Scientist: What surface of the target does the binder cover?

Colleague: A largely hydrophobic helical stretch and nearby loops on a membrane-associated phospholipid phosphatase from Micromonosporaceae. The binder, a 66-residue miniprotein, lays two helices against it. All structures and binding outcomes here are computed, not measured.

Scientist: The target sequence is MLRERYRSWWWDVALLAGLAGTTWLVAAGVTHDLDLAVRDWCLAHQPDWAYWTARALNLFGQGWLLMYVISGALTVYLLVKRRDWRWALPIVVGYFLTSATAGPMKLLTDRAAPRNPSPNAVELFQDPAGMSFPSGHVVNAIFWWGVIVLLVRQIRPVPVVLERWVRFAPPIIVLGTTTYLAFHWVTDGVAALFLGVFIWRLFLRLPWPRILPQ

The starting binder is KPLRKILKFLLKFLEKLKKKAKKKIKNYDGDDGEYYYELQYLYDEFTIFYKIVKKLLMYEDDDHDQ

Modelled complex:
């Protein structure tokens, strides 16, 4: 991670402006033709092999896998090996950061999923109700792979090339697969990119070298 | 006192979120089970956050005993 980037408040403002701007464009209906066209194309072009490949790749953003299984196992290992409760803090703080931002947005925007048959499914703030905006899988792909790398680095070195692949590939894969599977509108994913990067930057602003025992 | 003001704001915000989620749960008469379970999950999360913020606010008040 490039720590110098996290000292600039300009990037945080730009990310929040991007999130707010994307939300406004969706609410105003500006992006609805794009969202509908992408959904319809994806549903029309899903042979079984492509569908199941996308389902498997979508696990790169699966919250229970990334948070409970992978990050959780790493956290338990560090708690046992290092014998200090503070090794639970990255996973606990990460849980609150992701839930306290994406959760309220999902509840308040009330966007139905693309597979909902209603013509109003693409709309924010209208029936039918849903939890589609923003995409939790994309947020998780950005945030929890970051936590995973942070935790693995406490056990062994992580080569820079491996870290770059683990940090860049999952969000791209998940944005593509969740949109392709019609689990999320493409604008759900775009908003999630802004939110995910923003909360990861907030997470890194905490002084982890001073908080975690070495 | 900035911490106390932040905690009071968060408590009020979480109370509004809990009430909105609870109202949606009680008024829901559809058959989308996944939506209903996700809504219940959010309500539980907001309740946990609410309890934590409330306890922190009580500790802040105790530290400034009068």
């Amino acid at each position: 991670m490039l720590r110098e980037r996290y000292r600039s408040w300009w990037w945080d403002v730009a990310l929040l402006a991007g999130l707010a701007g994307t939300t406004w464009l969706v609410a105003a209906g500006v992006t609805h033709d794009l969202d509908l066209a992408v959904r319809d194309w994806c549903l029309a072009h899903q042979p079984d092999w492509a569908y199941w490949t996308a389902r498997a790749l979508n696990l790169f953003g699966q919250g229970w896998l990334l948070m409970y299984v992978i990050s959780g196992a790493l956290t338990v290992y560090l708690l046992v090996k290092r014998r200090d409760w503070r090794w639970a803090l990255p996973i606990v703080v990460g849980y609150f950061l992701t839930s306290a931002t994406a959760g309220p947005m999902k509840l308040l925007t009330d966007r139905a999923a693309p597979r909902n048959p209603s013509p109003n499914a693409v709309e924010l703030f209208q029936d039918p109700a849903g939890m589609s905006f923003p995409s939790g899988h994309v947020v998780n792909a950005i945030f929890w792979w970051g936590v995973i790398v942070l935790l693995v680095r406490q056990i062994r070195p992580v080569p820079v090339v491996l870290e770059r692949w683990v940090r860049f590939a999952p969000p791209i894969i998940v944005l593509g697969t969740t949109t392709y599977l019609a689990f999320h509108w493409v604008t759900d994913g775009v908003a999630a990119l802004f939110l995910g990067v923003f909360i990861w930057r907030l997470f890194l602003r905490l002084p982890w070298p001073r908080i975690l025992p070495q | 006192k900035p911490l106390r003001k932040i905690l009071k704001f968060l408590l009020k915000f979480l109370e509004k979120l809990k009430k909105k989620a609870k109202k949606k749960i009680k008024n829901y008469d559809g058959d989308d089970g996944e939506y209903y379970y996700e809504l219940q999950y959010l309500y539980d999360e907001f309740t946990i956050f609410y309890k934590i913020v409330k306890k922190l606010l009580m500790y802040e008040d105790d530290d400034h005993d009068q």

Does the binder's Ala21Ile variant bind more tightly than the starting design?

Colleague: No, less tightly, by prediction. Position 21, in helix 1, still touches target Leu107, but binder Lys24 loses its hydrogen bond to that residue's backbone, and binder Leu17 and Phe46 each lose a contact. The branched side chain probably crowds its neighbours.

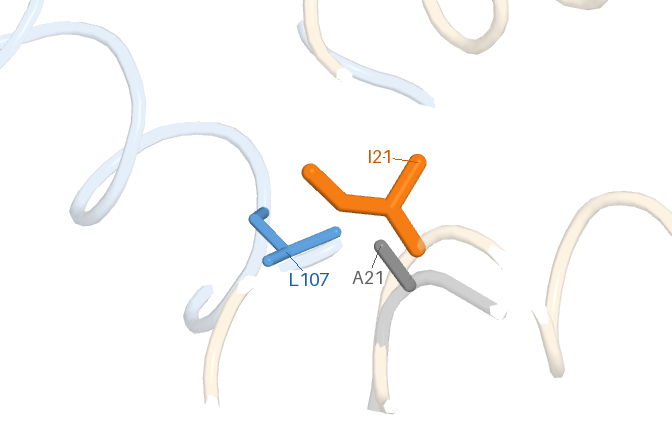
Ala21Ile beside target Leu107, with the old side chain gray, the new one orange and target residues blue. In every panel, a dashed line is a polar contact in that particular model; the description keeps to bonds found in a majority of the models.

Scientist: Does Ala21Leu strengthen binding?

Colleague: No, predicted binding gets much weaker. Alanine sits against target Leu107, whereas the leucine variant has no reliable placement. Room seems scarce here.

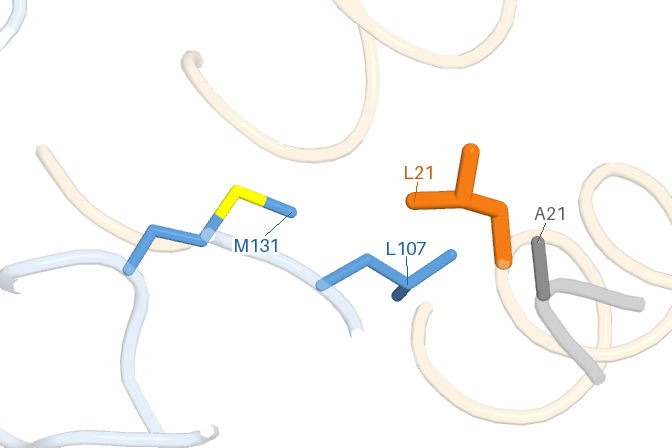
Ala21Leu with target Leu107 and Met131.

Scientist: Summarise the effect of Leu17Gly, Tyr41Leu and Phe49Tyr together.

Colleague: Greatly reduced predicted binding, with an uncertain pose. Glycine removes the side chain covering target Pro104 and Leu108, and can destabilise helices. In helix 2, Tyr41 only grazes the target, while Phe49 rests on target Tyr95, Phe96, Ser99 and Ala100. No single edit can be blamed.

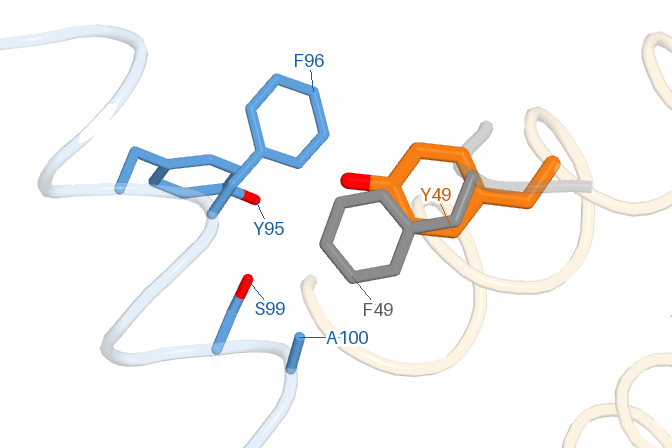
Phe49Tyr with target Tyr95, Phe96, Ser99 and Ala100.

Scientist: Does a design with Leu42Lys and Glu45Asp bind more tightly?

Colleague: No, it is expected to bind less tightly. In helix 2, Lys42 keeps target Gly103 but trades Met131 for Lys106, bringing like charges together. Asp45 keeps the hydrogen bond to target Tyr95 but loses the one to Ser99. Repulsion is plausible, though neither edit is isolated.

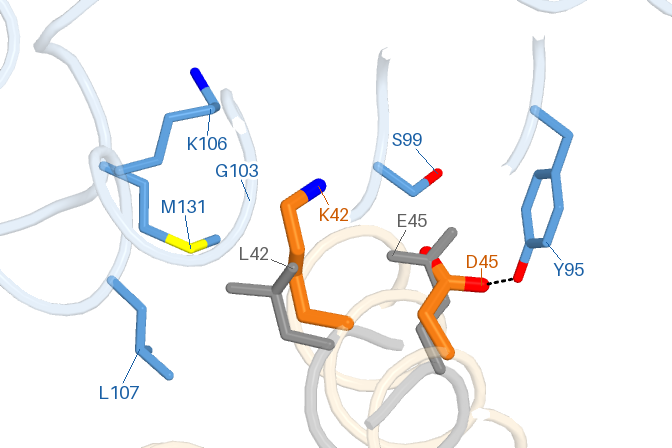
Leu42Lys and Glu45Asp with target Tyr95, Ser99, Gly103, Lys106 and Met131.

Scientist: Do Lys24Pro, Glu38Arg and Tyr41Met strengthen binding?

Colleague: No, modelled binding gets weaker. Proline, a helix breaker, gives up Lys24's hydrogen bond to target Leu107 and salt bridge to Asp110. The binder adopts a different pose, in which Arg38 hydrogen-bonds to target Thr98 and Ser99, replacing glutamate's salt bridge to Lys106. Met41 remains peripheral.

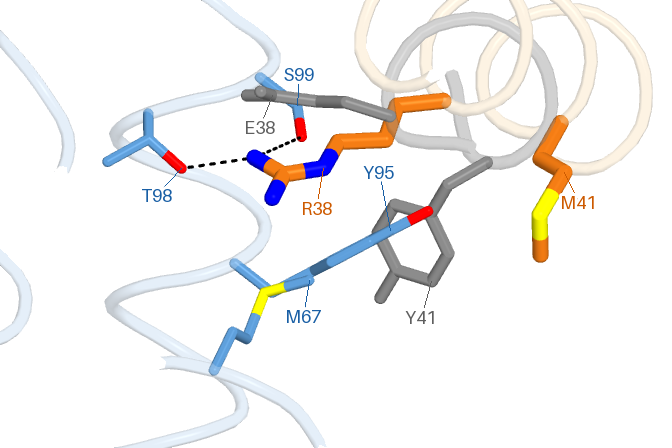
Glu38Arg and Tyr41Met with target Met67, Tyr95, Thr98 and Ser99, the old binder laid onto the new pose.

Scientist: What comes of Glu38Phe with Phe46Ser?

Colleague: Sharply reduced predicted binding, and no dependable pose. Phenylalanine cannot pair with target Lys106, and serine is too small to cover target Pro104 and Leu107 as Phe46 does. Either loss could matter.

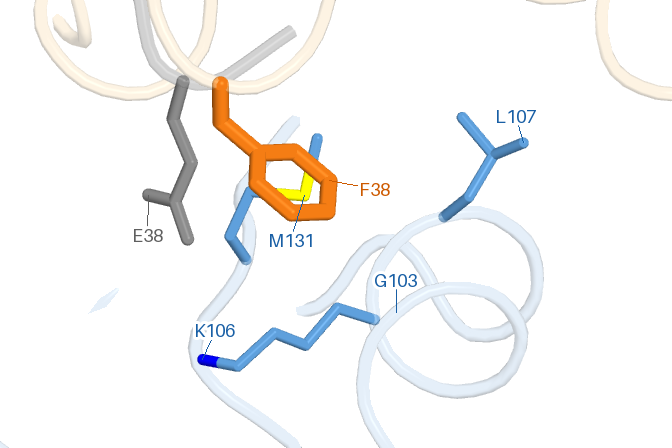
Glu38Phe with target Gly103, Lys106, Leu107 and Met131, laid onto the earlier pose.

Scientist: Does the Tyr35Phe variant bind more tightly than the running best?

Colleague: No, less tightly, in the prediction. Tyr35, in helix 2, lies against the target's loop at Ala129, Gly130 and Met131. Removing only its hydroxyl leaves the pose uncertain. The contacts don't explain why, since that hydroxyl has no modelled hydrogen bond to the target.

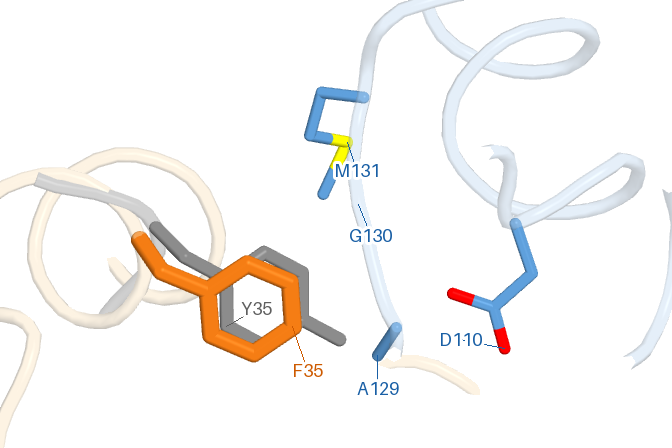
Tyr35Phe with target Asp110, Ala129, Gly130 and Met131, laid onto the earlier pose.

Scientist: Do Lys24Glu, Phe46Ile and Phe49Arg strengthen binding?

Colleague: No, computed binding gets far weaker, without a trustworthy pose. Glutamate puts a negative charge where lysine pairs with target Asp110, isoleucine removes the ring against target Pro104 and Leu107, and arginine brings charge to a mostly nonpolar patch. Their effects can't be separated.

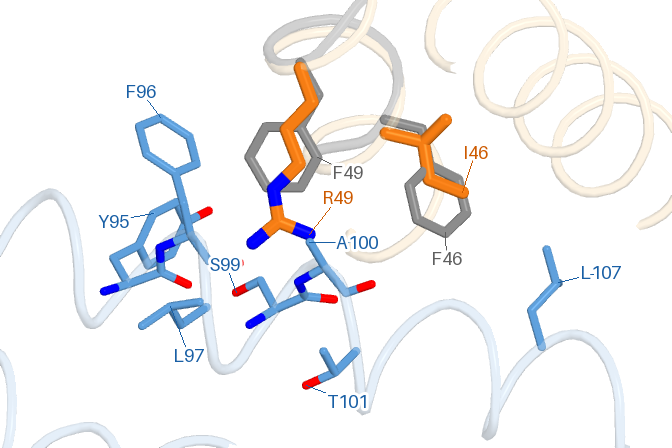
Phe49Arg and Phe46Ile with target Tyr95, Phe96, Ser99, Ala100 and Leu107, laid onto the earlier pose.

Scientist: Sum up Tyr35Val.

Colleague: Reduced predicted binding. Valine only brushes target Met131 and no longer reaches Ala129 or Gly130. New polar contacts elsewhere, including binder Lys20 with target Asp110, apparently don't compensate. With the phenylalanine result, this suggests both tyrosine's ring and its hydroxyl matter.

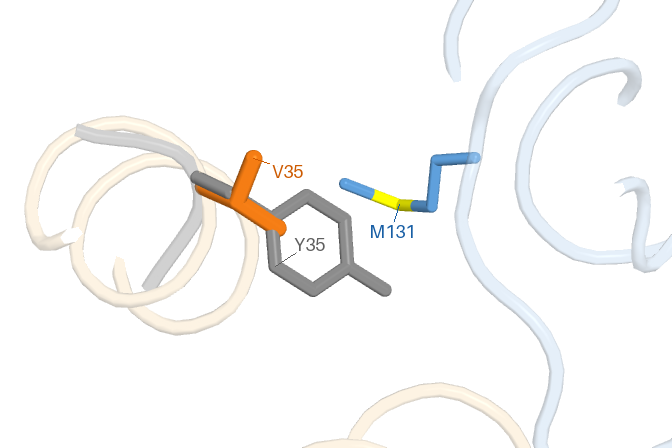
Tyr35Val beside target Met131, the old binder laid onto the new pose.

Scientist: Does a design with Lys20Val, Leu39Trp and Phe49Leu bind more tightly?

Colleague: No, far less tightly by prediction, and its placement is unclear. Valine shortens the chain reaching from helix 1 to target Leu108, tryptophan adds bulk in helix 2 against target Met131, and leucine removes the ring beside target Phe96. Any could be responsible.

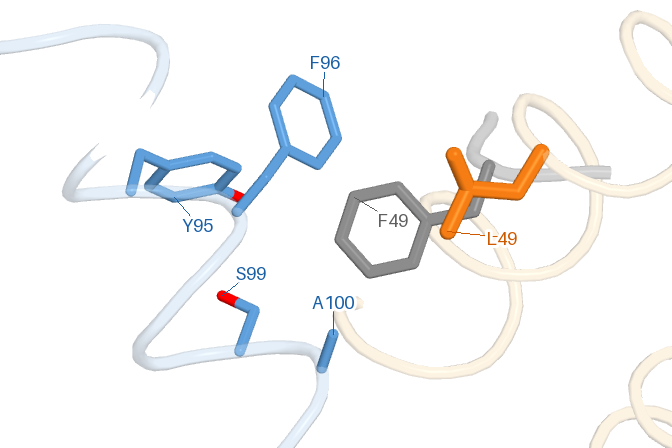
Phe49Leu with target Tyr95, Phe96, Ser99 and Ala100.

Scientist: Do Leu42Met and Phe46Leu strengthen binding?

Colleague: No, expected binding gets weaker. The original residues cover target Gly103, Met131, Pro104 and Leu107, while the variant has no well-defined pose. Both replacements are hydrophobic, so shape may matter too.

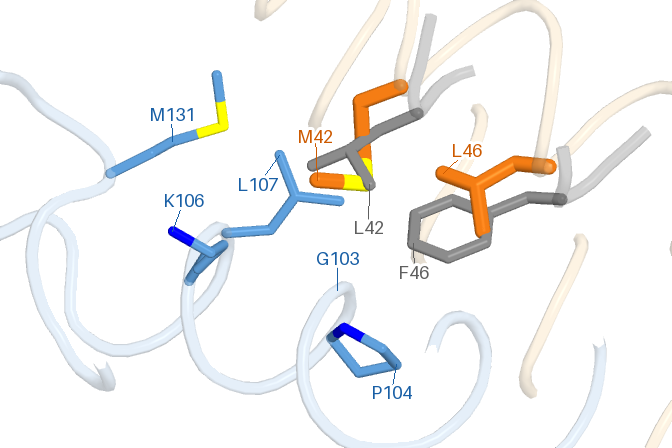
Leu42Met and Phe46Leu with target Gly103, Pro104, Lys106, Leu107 and Met131.

Scientist: What is the consequence of Phe49Asn?

Colleague: Enhanced predicted binding, so this becomes the running best. Asparagine still touches target Tyr95 and Phe96, loses Ala100, and adds a hydrogen bond to Ser99. Binder Glu45 loses both its hydrogen bonds, while binder Phe13 gains contact with target Pro104. A compact amide seems to suit the serine hydroxyl in this greasy patch.

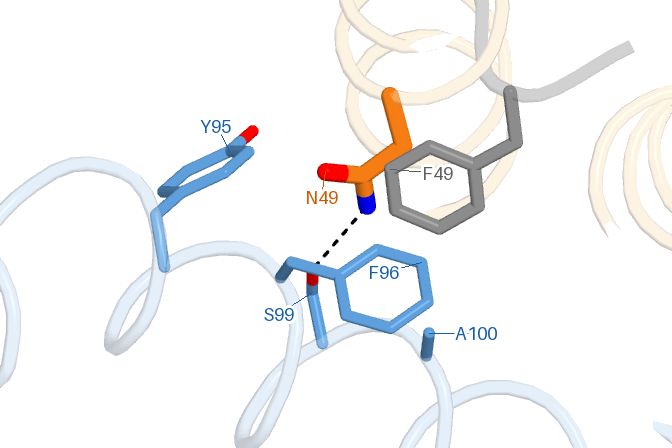
Phe49Asn with target Tyr95, Phe96, Ser99 and Ala100.

Scientist: Does adding Leu42Ala and Glu45Asp make it bind more tightly?

Colleague: Yes, more tightly, by prediction, and both carry forward. Alanine gives up target Gly103 and Leu107 and hardly meets Met131. Aspartate restores a hydrogen bond to target Tyr95, which may outweigh that loss. But the same edit fared worse alongside Lys42 and Phe49, so credit belongs to the pair in this setting.

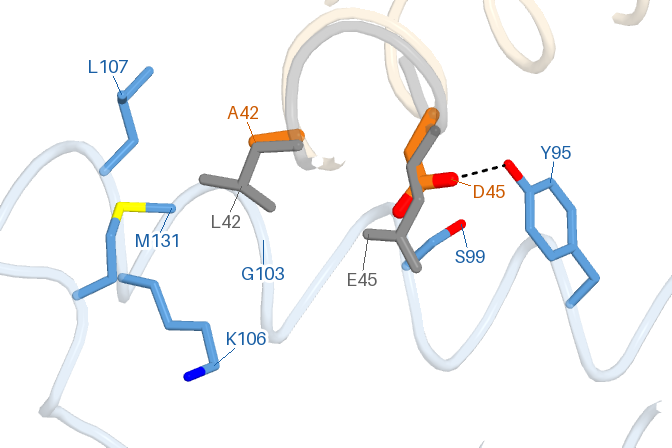
Glu45Asp and Leu42Ala with target Tyr95, Ser99, Gly103, Leu107 and Met131.

Scientist: Does Ala21Met strengthen binding?

Colleague: No, predicted binding gets much weaker, with no settled pose. Even a flexible side chain seems too large for alanine's place against target Leu107.

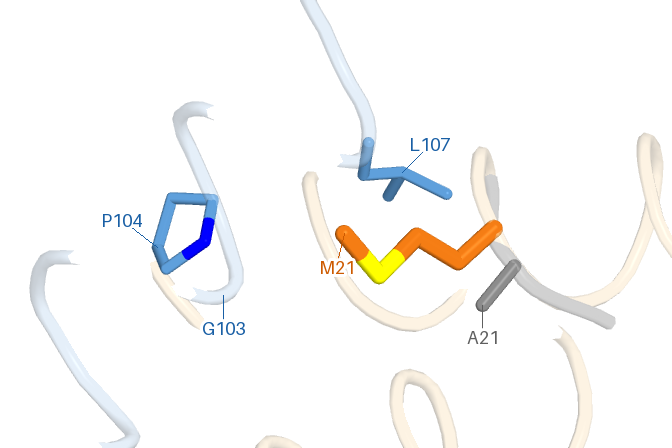
Ala21Met with target Gly103, Pro104 and Leu107, laid onto the earlier pose.

Scientist: Summarise Leu14Ile, Glu38Gln and Lys54Gln together.

Colleague: Enhanced modelled binding, giving a new running best. Positions 14 and 54 make no lasting target contact before or after. Gln38 touches target Met131 just as Glu38 does, its salt bridge already absent from the preceding best. Binder Leu39, Asn49 and Ile52 gain contacts with target Met131, Ala100 and Phe96 respectively, while binder Leu10 loses Phe96. The benefit may be indirect, and its source is unresolved.

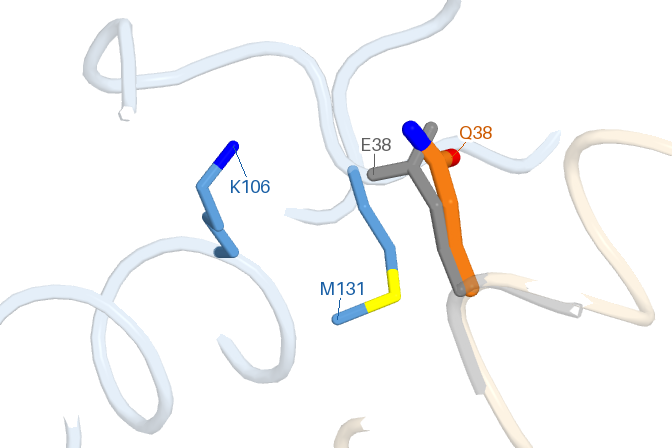
Glu38Gln with target Lys106 and Met131.

Scientist: Does the Asp45Asn variant bind more tightly than the running best?

Colleague: No, about as tightly in the prediction, so aspartate stays. Both hydrogen-bond to target Tyr95 and lie against it and Ser99. Length and hydrogen bonding appear to matter more than charge.

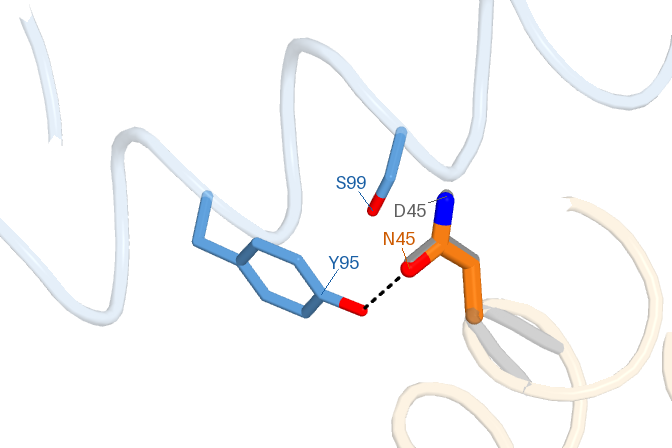
Asp45Asn with target Tyr95 and Ser99.

Scientist: Do Lys20Ile, Ala21Phe and Asp45Glu strengthen binding?

Colleague: No, computed binding gets far weaker. The pose shifts: Ile20 loses target Leu108, Phe21 touches target Met131 as well as Leu107, and Glu45 lacks the hydrogen bond to target Tyr95. Binder Lys24 loses both polar contacts. Crowding at 21 would fit the earlier designs, though the other edits may contribute.

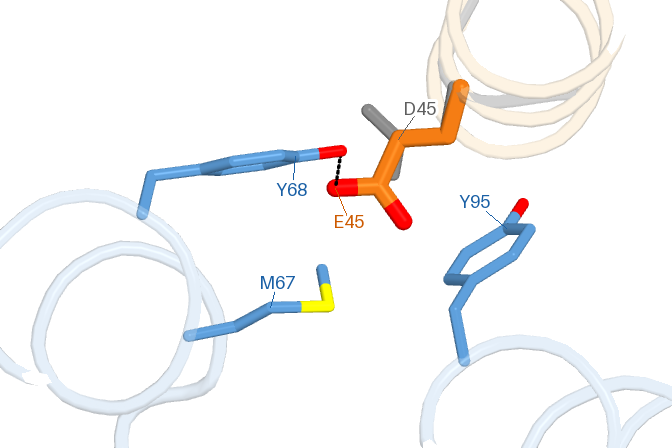
Asp45Glu with target Met67, Tyr68 and Tyr95, the old binder laid onto the new pose.

Scientist: Which design is best overall?

Colleague: The one carrying Leu14Ile, Glu38Gln, Leu42Ala, Glu45Asp, Phe49Asn and Lys54Gln. It is predicted to bind far better than the start, with a confidently modelled interface. Its sequence is KPLRKILKFLLKFIEKLKKKAKKKIKNYDGDDGEYYYQLQYAYDDFTINYKIVQKLLMYEDDDHDQ

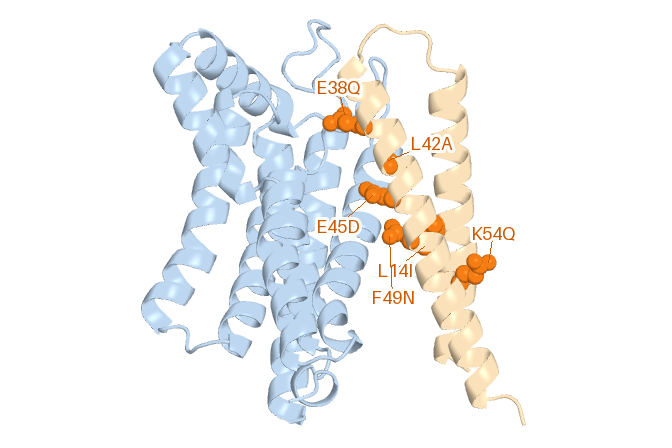
The final complex, with the target pale blue, the binder pale orange and side chains that differ from the start as orange spheres.

Scientist: So what does this target want from a binder?

Colleague: The predictions favor hydrophobic cover with a few well-placed polar groups. Binder Phe13, Leu17, Lys20 and Phe46 cover the target's Pro104, Leu107 and Leu108, with little Ala21 close against Leu107. Lys24 reaches the backbone of target Leu107 and pairs with Asp110. At the target's Met131 loop, tyrosine is preferred at 35, accompanied by Gln38 and Leu39.

Around target Tyr95 and Ser99, they favor short hydrogen-bonding side chains: aspartate or asparagine at 45, with alanine at 42, and asparagine at 49. Binder Ile48, Ile52 and Val53 add nonpolar contact with target Tyr95 and Phe96.

Avoid enlarging Ala21 or trimming Tyr35. Replacing Lys24 or Phe46, or putting lysine at 42, also looks unfavorable, though that evidence comes only from combined edits.